# Designing an antibody Fv against a Sphingomonas YdhG-like protein

The target is a YdhG-like domain-containing protein from an unclassified Sphingomonas, and the sequence used here may be just one domain of it. The site takes in the N-terminal tail, the helix that follows it, and a later loop leading into another helix.

Target sequence: MSEADWRDAVIERVRQLIRAADPAVVETVKWKKPSNPAGVPVWERGGILCTGETYKDKVKLTFAQGAALPDPAGLFNASLDAGTRRAIDLREGDALDEQAFATLIRAAVAQNLASGAA

Starting Fv: VH: EVQLVESGGGLVQPGGSLRLSCAASGFTLSDYIIHWVRQAPGKGLEWVAYIYTSSRLTSYADSVKGRFTISADTSKNTAYLQMNSLRAEDTAVYYCARFEVYRGGYPPNYFDYWGQGTLVTVSS VL: DIQMTQSPSSLSASVGDRVTITCRASQSIGNNLAWYQQKPGKAPKLLIYSASTLQSGVPSRFSGSRSGTDFTLTISSLQPEDFATYYCQQMTLSFRLTFGQGTKVEIK

In silico complex, binder last:
Amino acid sequence: MSEADWRDAVIERVRQLIRAADPAVVETVKWKKPSNPAGVPVWERGGILCTGETYKDKVKLTFAQGAALPDPAGLFNASLDAGTRRAIDLREGDALDEQAFATLIRAAVAQNLASGAA
Amino acid sequence: EVQLVESGGGLVQPGGSLRLSCAASGFTLSDYIIHWVRQAPGKGLEWVAYIYTSSRLTSYADSVKGRFTISADTSKNTAYLQMNSLRAEDTAVYYCARFEVYRGGYPPNYFDYWGQGTLVTVSS
Amino acid sequence: DIQMTQSPSSLSASVGDRVTITCRASQSIGNNLAWYQQKPGKAPKLLIYSASTLQSGVPSRFSGSRSGTDFTLTISSLQPEDFATYYCQQMTLSFRLTFGQGTKVEIK
Repeated sequence: MSEADWRDAVIERVRQLIRAADPAVVETVKWKKPSNPAGVPVWERGGILCTGETYKDKVKLTFAQGAALPDPAGLFNASLDAGTRRAIDLREGDALDEQAFATLIRAAVAQNLASGAA
Repeated sequence: EVQLVESGGGLVQPGGSLRLSCAASGFTLSDYIIHWVRQAPGKGLEWVAYIYTSSRLTSYADSVKGRFTISADTSKNTAYLQMNSLRAEDTAVYYCARFEVYRGGYPPNYFDYWGQGTLVTVSS
Repeated sequence: DIQMTQSPSSLSASVGDRVTITCRASQSIGNNLAWYQQKPGKAPKLLIYSASTLQSGVPSRFSGSRSGTDFTLTISSLQPEDFATYYCQQMTLSFRLTFGQGTKVEIK
């Protein structure tokens, strides 16, 4: 078996972490196109939580409501000037504070559910 | 009872080949990540490769990439490490170890079970 | 990949001593760190995972802590069975692993 693309491994670990944080989160695939026929994984509960977009040299996790989320561990490192979104750029060989990430996912779920209930 | 049993080690000349086996019992191999970790005599632990069969993922340390191939036969619940073009620096005890992928609440990132190891000696 | 710098490489201590071993990660890894004990001729044994959580069956004299990218394993009162080599370990998001170089704890 040949070595897999590191970005596929990152997406798999992120999938594991999101599932562990909230098993009711649904993964879908959106934005399939000829340049990316596999599309983009999108994680949803009460709306979009985040997306996992693959680039040549990184995986970008974009949180649509990231500006409203507490991030005491400093996980967000991209889109920091955006009005509502925040992102985590992950490069080859990176680790992530996985407990903090799970907490961030739970906060995103709570945000979505509170907005929908209102 | 969870067990991992390595076999296939031995003495081989430089440039030769060996295939190591990691026989798993007490769990389904495809539900976990299996890693090979080696230890040269008197030295520390060095990660070698992993296989995650259910997700079709593998990876190799730079020191073995292109020479070693990890595989699994799920019908035999066994992982394999095919080692080609062996060098003296590949001399080590080779362990296989189980990496728990999913445990309720928080996915772990550590080895919960190790095999006993199998010795590979690469010498003229 | 992430480098784990473990220190010291060896130490001598007496039964009852407090022993500390450190690992430093080359970048933030959160709490993604495990500690292993290895005795001669044996496979490594998990002591601590997630930086500070004791594995079941591990004596309470072992503890782990984190400050930023610095991780510490402490043995509060060294026992005869604790003379061994200790390793830290981290995992990247692509399931690739790095071990520290090891710390041999020897009887004084």

All structures and binding outcomes here are computational predictions, not measurements. Numbering is sequential along each chain. Binder residues carry VH or VL, and residues without a prefix belong to the target.

In the starting model, CDR-H2 lies against the tail and the first turns of the helix, while CDR-H3 meets the helix further along, toward A20. CDR-L3 spans the helix around R13 and the loop around D94. Each variant is made from, and compared with, the parent sequence, meaning the best design so far.

## CDR-H3 and CDR-L3 along the helix

VH V101 rests against Q16, and VH V101→L lengthens it by one carbon. If this mutation is applied, predicted binding drops sharply. The leucine only grazes Q16, VH S55 stops packing against E12, and VL L93 loses its contacts with R13 and A95. Losses in both chains suggest that the longer, differently branched side chain shifts how the whole Fv sits. Valine stays.

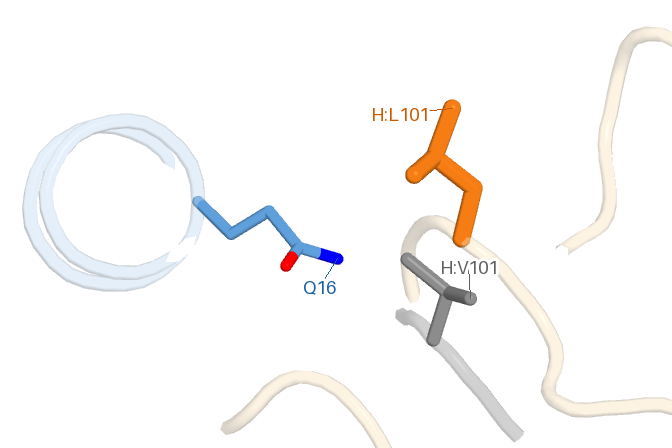
VH V101→L beside Q16, with the old side chain in gray, the new one in orange and the target in blue. The close-ups each come from a single predicted structure, whose polar contacts are dashed; the text goes by what most predictions agree on, which may be fewer bonds.

VL M91 lies against R13, and VL M91→D replaces that flexible, nonpolar side chain with a short acid. With the binder modified this way, its computed affinity falls steeply, and methionine is kept. The model finds no reliable placement for the variant, so there are no new contacts to read. An aspartate near an arginine looks attractive, but it may be too short to pair with it, leaving a partly buried charge where methionine provides packing.

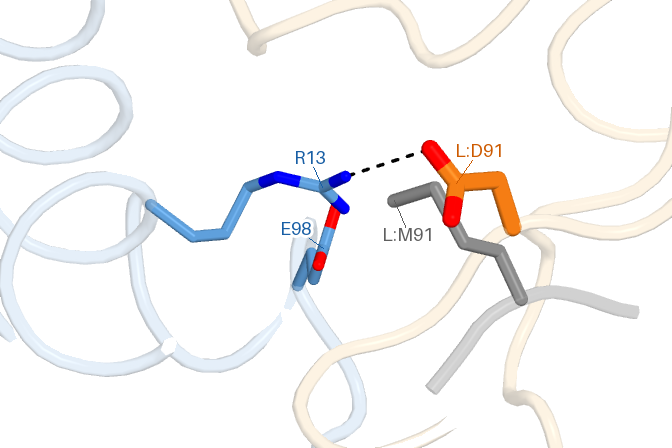
VL M91→D, shown with R13 and E98.

VH Y106→K and VH P107→I come together. The tyrosine leans on Q99, while the proline touches R13, L17 and A20 and hydrogen-bonds to R13 through its backbone. The effect on predicted binding is positive, and both mutations enter the parent sequence. The lysine merely brushes A20, whereas the isoleucine sits against L17, A20 and E98. Isoleucine plausibly suits the small hydrophobic patch at L17 and A20, and lysine may complement the nearby acid E98, but the gain cannot be assigned to either alone.

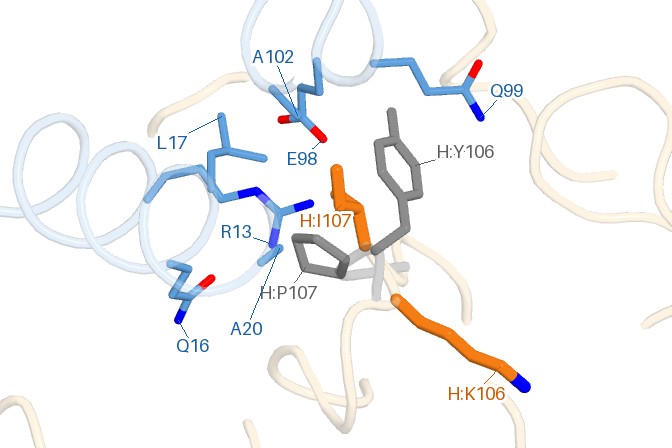
VH Y106→K and VH P107→I among R13, Q16, L17, A20, E98 and Q99.

## CDR-H2 and CDR-H3, from the tail to the end of the helix

VH S59→V and VH G105→L add hydrophobic bulk at two marginal positions, where the serine just reaches E3 and the glycine just reaches A20. In the prediction, this variant falls far short of the parent sequence and is dropped. The leucine finds P23 and VL S94 picks up W6, but the valine makes no consistent contact. VH T58 loses its hydrogen bonds to the backbone of S2 and A4, and VH Y60 comes off E3. Loosening the tail probably costs more than the new contacts return, though either mutation could be responsible.

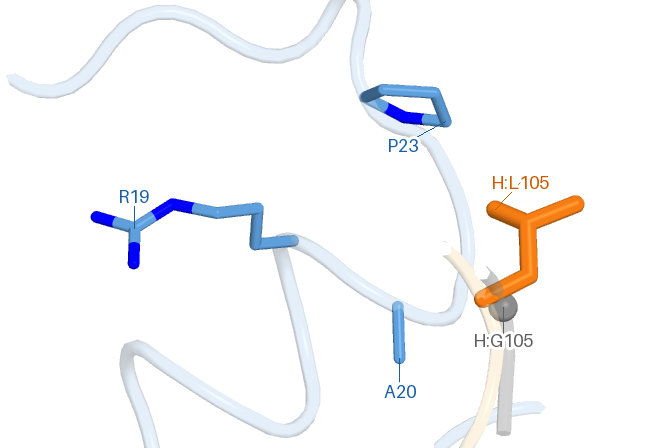
VH G105→L, shown with R19, A20 and P23.

VH S55→A removes a hydroxyl next to E12. The serine hydrogen-bonds to E12 in the starting model, but in the current parent it only rests against it. Swapping in alanine is expected to make the Fv a stronger binder, and the mutation is carried forward. Alanine keeps the contact with E12. A likely explanation is that a methyl group packs just as well without the cost of stripping water from an unpaired hydroxyl.

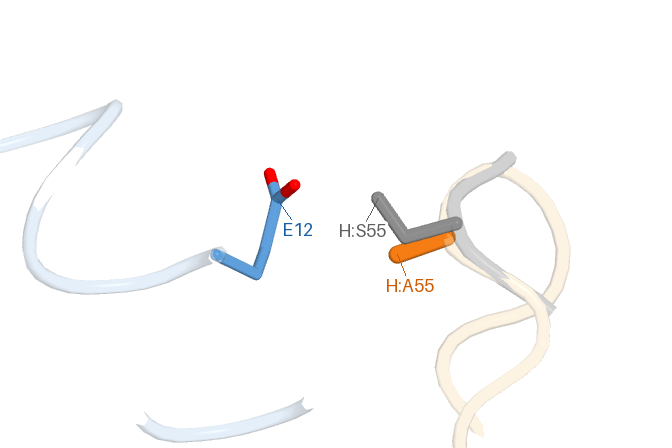
VH S55→A beside E12.

VH Y50 makes only a glancing contact with A9, and VH Y50→L trades its ring for a smaller aliphatic group. If this change is made, modelled binding goes down a long way, so tyrosine remains. The leucine has no stable contact with the target, and VH L57 loses D8, although VL S94 gains W6. So light a contact hardly explains so large a loss. The ring may instead support the neighbouring loops.

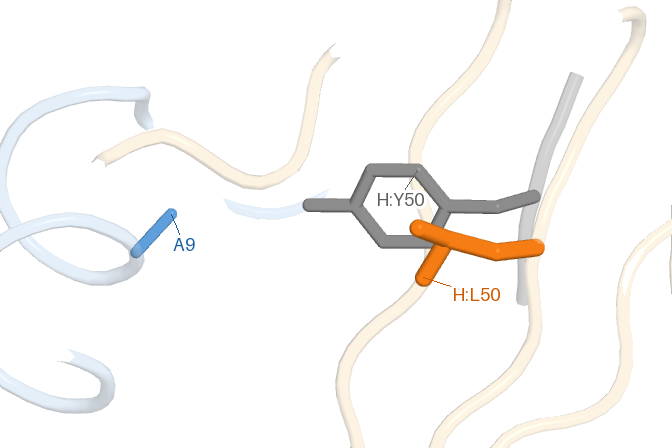
VH Y50→L beside A9.

In the current parent, VH I107 lies against R13 and L17, and VH I107→N puts a polar amide of similar size there. With this mutation, predicted affinity holds steady, and the parent keeps isoleucine. Asparagine touches the same residues. This suggests that the position needs to be filled but need not be hydrophobic, which weakens a purely hydrophobic account of the earlier CDR-H3 gain.

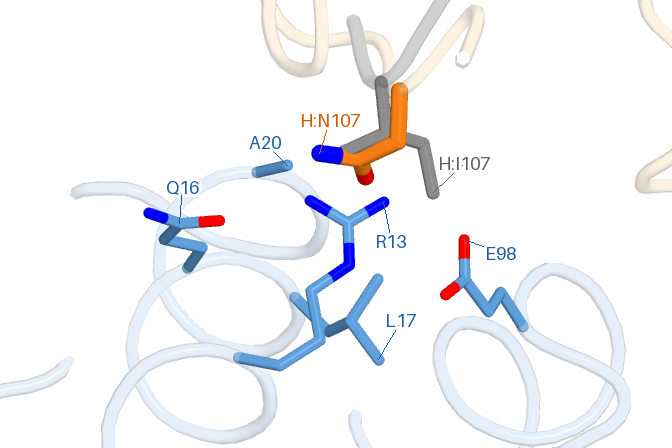
VH I107→N among R13, Q16, L17, A20 and E98.

VH Y52 hydrogen-bonds to Q16, and VH Y52→I substitutes a shorter, nonpolar side chain. The computed effect on binding is negative, and the mutation is left behind. Isoleucine only skims M1, E12 and Q16. Elsewhere, VH L57 loses A9, VH Y60 loses E3, and the hydrogen bond from VL N31 to Q99 disappears. Tyrosine's reach and hydroxyl probably help hold the Fv in register on the helix.

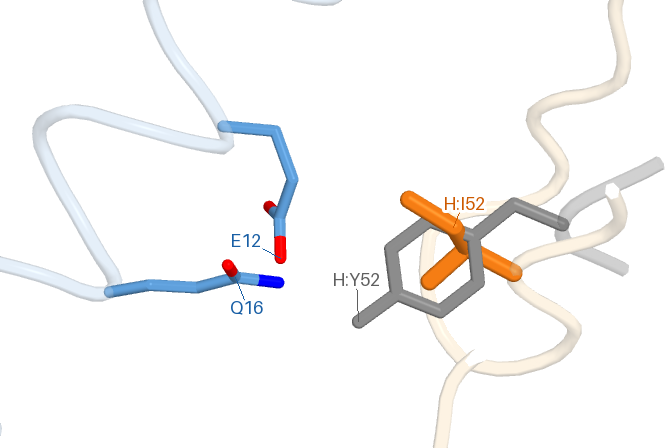
VH Y52→I, shown with E12 and Q16.

VH V101 now contacts the target through a hydrogen bond from its backbone to R13. VH V101→T exchanges one of its methyl groups for a hydroxyl. Assessed in the model, the variant performs like the parent sequence, which retains valine. Threonine preserves the backbone bond. Set beside the leucine result, this points to shape mattering more than polarity, since valine and threonine are both compact and branched at the beta carbon.

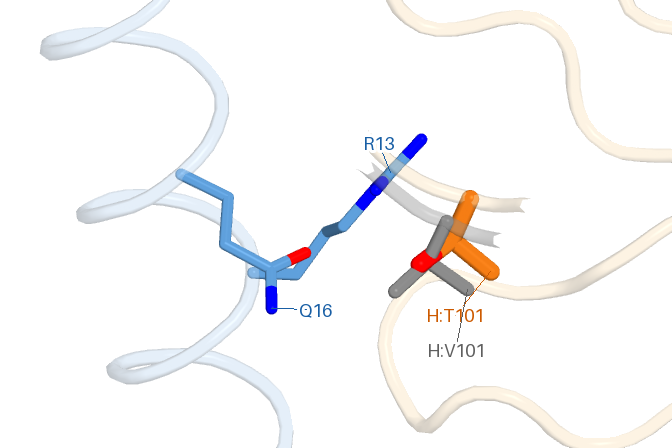
VH V101→T, shown with R13 and Q16.

VH A55→G removes the methyl group that rests on E12. Swapping in glycine leaves a weaker predicted binder, so alanine stays. Glycine has no lasting contact with the target, and VH Y52 loses its hydrogen bond to Q16. New contacts from VH I107 to Q99 and from the VH P108 backbone to R13 do not compensate. Alanine seems to offer the right balance, with packing and backbone restraint that glycine lacks, and without serine's hydroxyl.

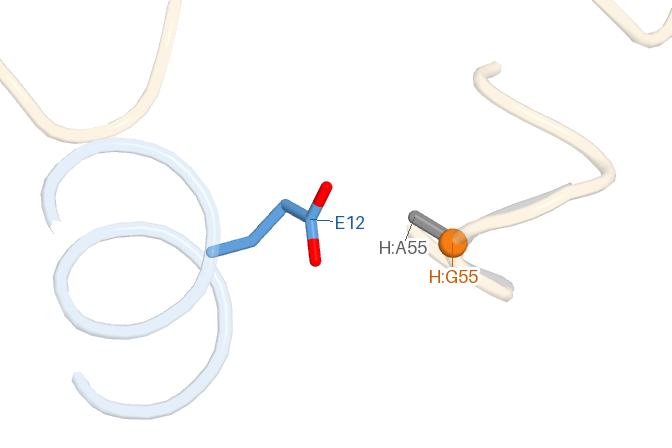
VH A55→G beside E12.

## CDR-H2 and CDR-L3 around A9

VH Y50→L returns, this time with VL S94→G. The tyrosine grazes A9, and the serine lightly touches W6 and A9. If both are applied, predicted binding goes down heavily, and neither is kept. The leucine again has no steady partner, the glycine brushes A9 and V10, and VL L93 gains a contact with E98. Because VH Y50→L is very costly alone, we can say only that the glycine does not rescue it.

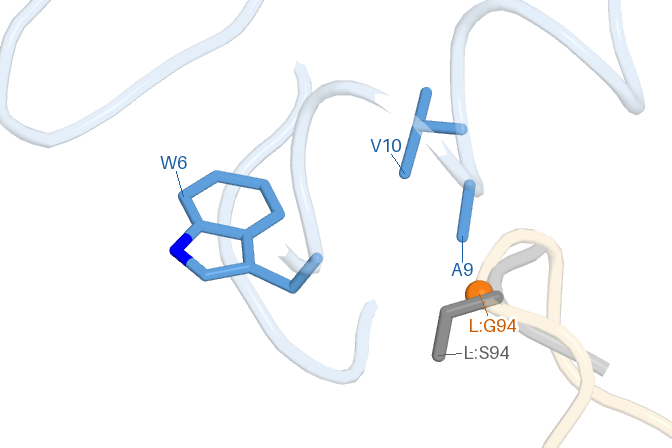
VL S94→G, shown with W6, A9 and V10.

VH Y50→E is paired with VL L93→Y. While the VH tyrosine just reaches A9, the VL leucine nestles among R13, L90, D94, A95 and L96, with a main-chain hydrogen bond to the backbone of D94. With these mutations, computed affinity falls a great deal, and the parent sequence stands. No trustworthy bound arrangement emerges. Tyrosine may be too bulky for the leucine's niche, and glutamate may be a poor substitute for the VH ring, but their effects cannot be separated.

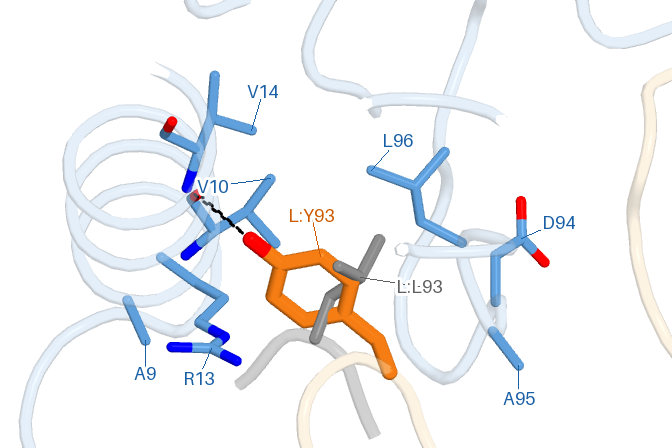
VL L93→Y among A9, V10, R13, V14, D94, A95 and L96.

VH Y50→Q and VH R56→G alter two residues with only faint contacts, to A9 and A4 respectively. Their joint effect on predicted binding is negative, and both are discarded. Neither new residue engages the target consistently. VH L57 also loses A4, and VH T58 loses its main-chain hydrogen bond to that residue. Removing the ring, adding a flexible glycine, or both may unsettle the stretch of CDR-H2 that holds the tail.

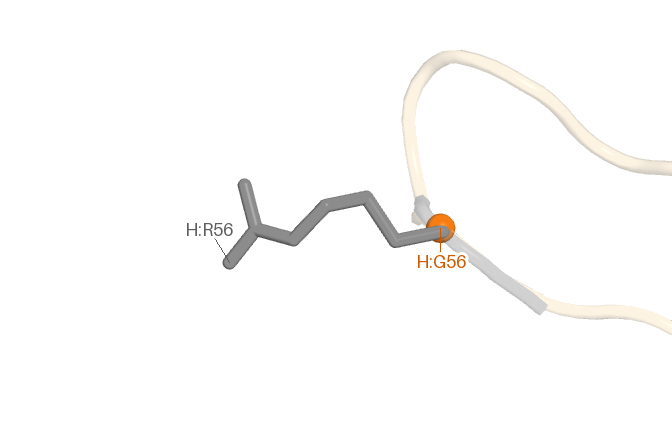
VH R56→G, with no target residue near enough to be drawn.

## CDR-L3 between the loop and the helix

VL T92 sits at the edge of the target loop, brushing G93 and D94, and VL T92→N gives it an amide side chain. In the prediction, this variant outperforms the parent sequence and replaces it. The asparagine still touches lightly, now reaching A95 as well. The contacts do not really explain the gain. Asparagine tolerates backbone turns that threonine disfavors, so it may let CDR-L3 settle more comfortably.

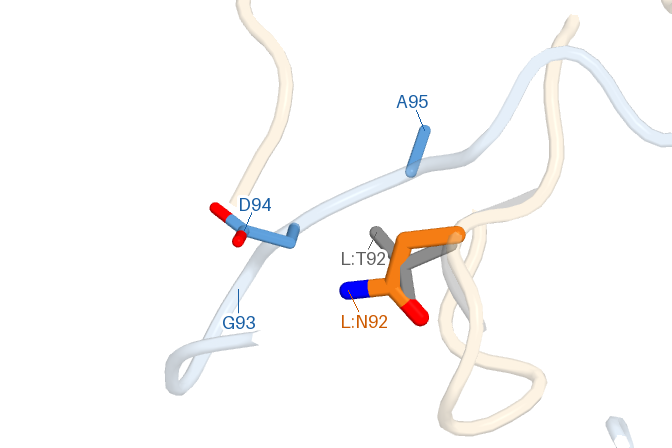
VL T92→N beside G93, D94 and A95.

VL F95 lies across the helix, covering A9, E12, R13 and Q16, and VL F95→V makes it smaller while keeping it hydrophobic. Swapping in valine is expected to leave a much weaker binder, and phenylalanine is retained. Valine scarcely reaches A9. VH Y102 loses R19, VL N31 loses its bond to Q99 and VL L93 stops packing against D94, while new contacts join VH I51 to M1 and VL L93 to V10. The broad ring apparently spans successive helical turns in a way valine cannot.

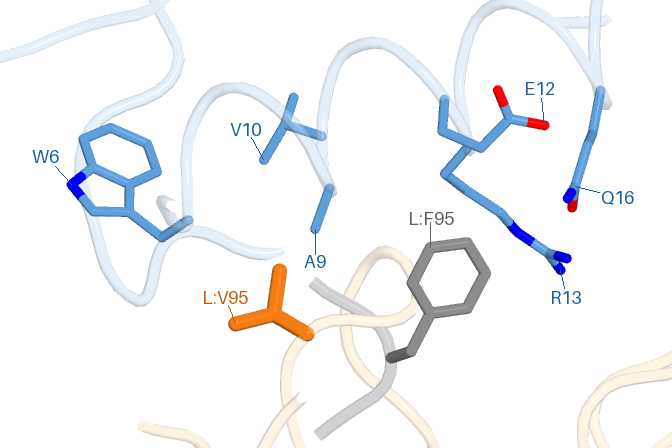
VL F95→V among W6, A9, V10, E12, R13 and Q16.

## The whole interface

The best design of the run carries VH S55→A, VH Y106→K, VH P107→I and VL T92→N. Its predicted binding is far better than that of the starting Fv, and its interface is modelled with confidence.

Final Fv: VH: EVQLVESGGGLVQPGGSLRLSCAASGFTLSDYIIHWVRQAPGKGLEWVAYIYTSARLTSYADSVKGRFTISADTSKNTAYLQMNSLRAEDTAVYYCARFEVYRGGKIPNYFDYWGQGTLVTVSS VL: DIQMTQSPSSLSASVGDRVTITCRASQSIGNNLAWYQQKPGKAPKLLIYSASTLQSGVPSRFSGSRSGTDFTLTISSLQPEDFATYYCQQMNLSFRLTFGQGTKVEIK

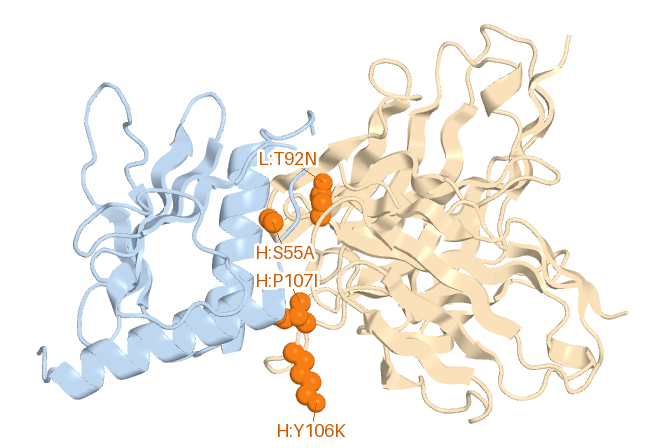
The final complex, with the target in pale blue, the binder in pale orange and the side chains that differ from the start as orange spheres.

The predictions favor a binder that holds the helix, loop and tail together. At the centre, they favor nonpolar packing around R13: an aromatic ring at VL F95, a leucine at VL L93 bridging helix and loop, and methionine at VL M91. Hydrogen bonds surround this core in the final model, from VH Y52 to Q16, from the VH V101 backbone to R13, from VH N109 to R13 and E98, and from VL N31 to Q99. The tail is held by VH T58 bonding to its backbone, VH L57 and VH Y60 packing against it, and VH K65 forming a salt bridge with E3.

Around these anchors, the preferred side chains are alanine at VH 55, a compact beta-branched residue at VH 101, isoleucine or asparagine at VH 107 alongside lysine at VH 106, and asparagine at VL 92. VH Y50 is best kept despite its light contact, since every variant replacing it is predicted to bind less well. The predictions argue against shrinking VL F95, placing aspartate at VL 91, leucine at VH 101 or glycine at VH 55, and giving up the hydrogen bonds to Q16 or the tail for extra hydrophobic surface.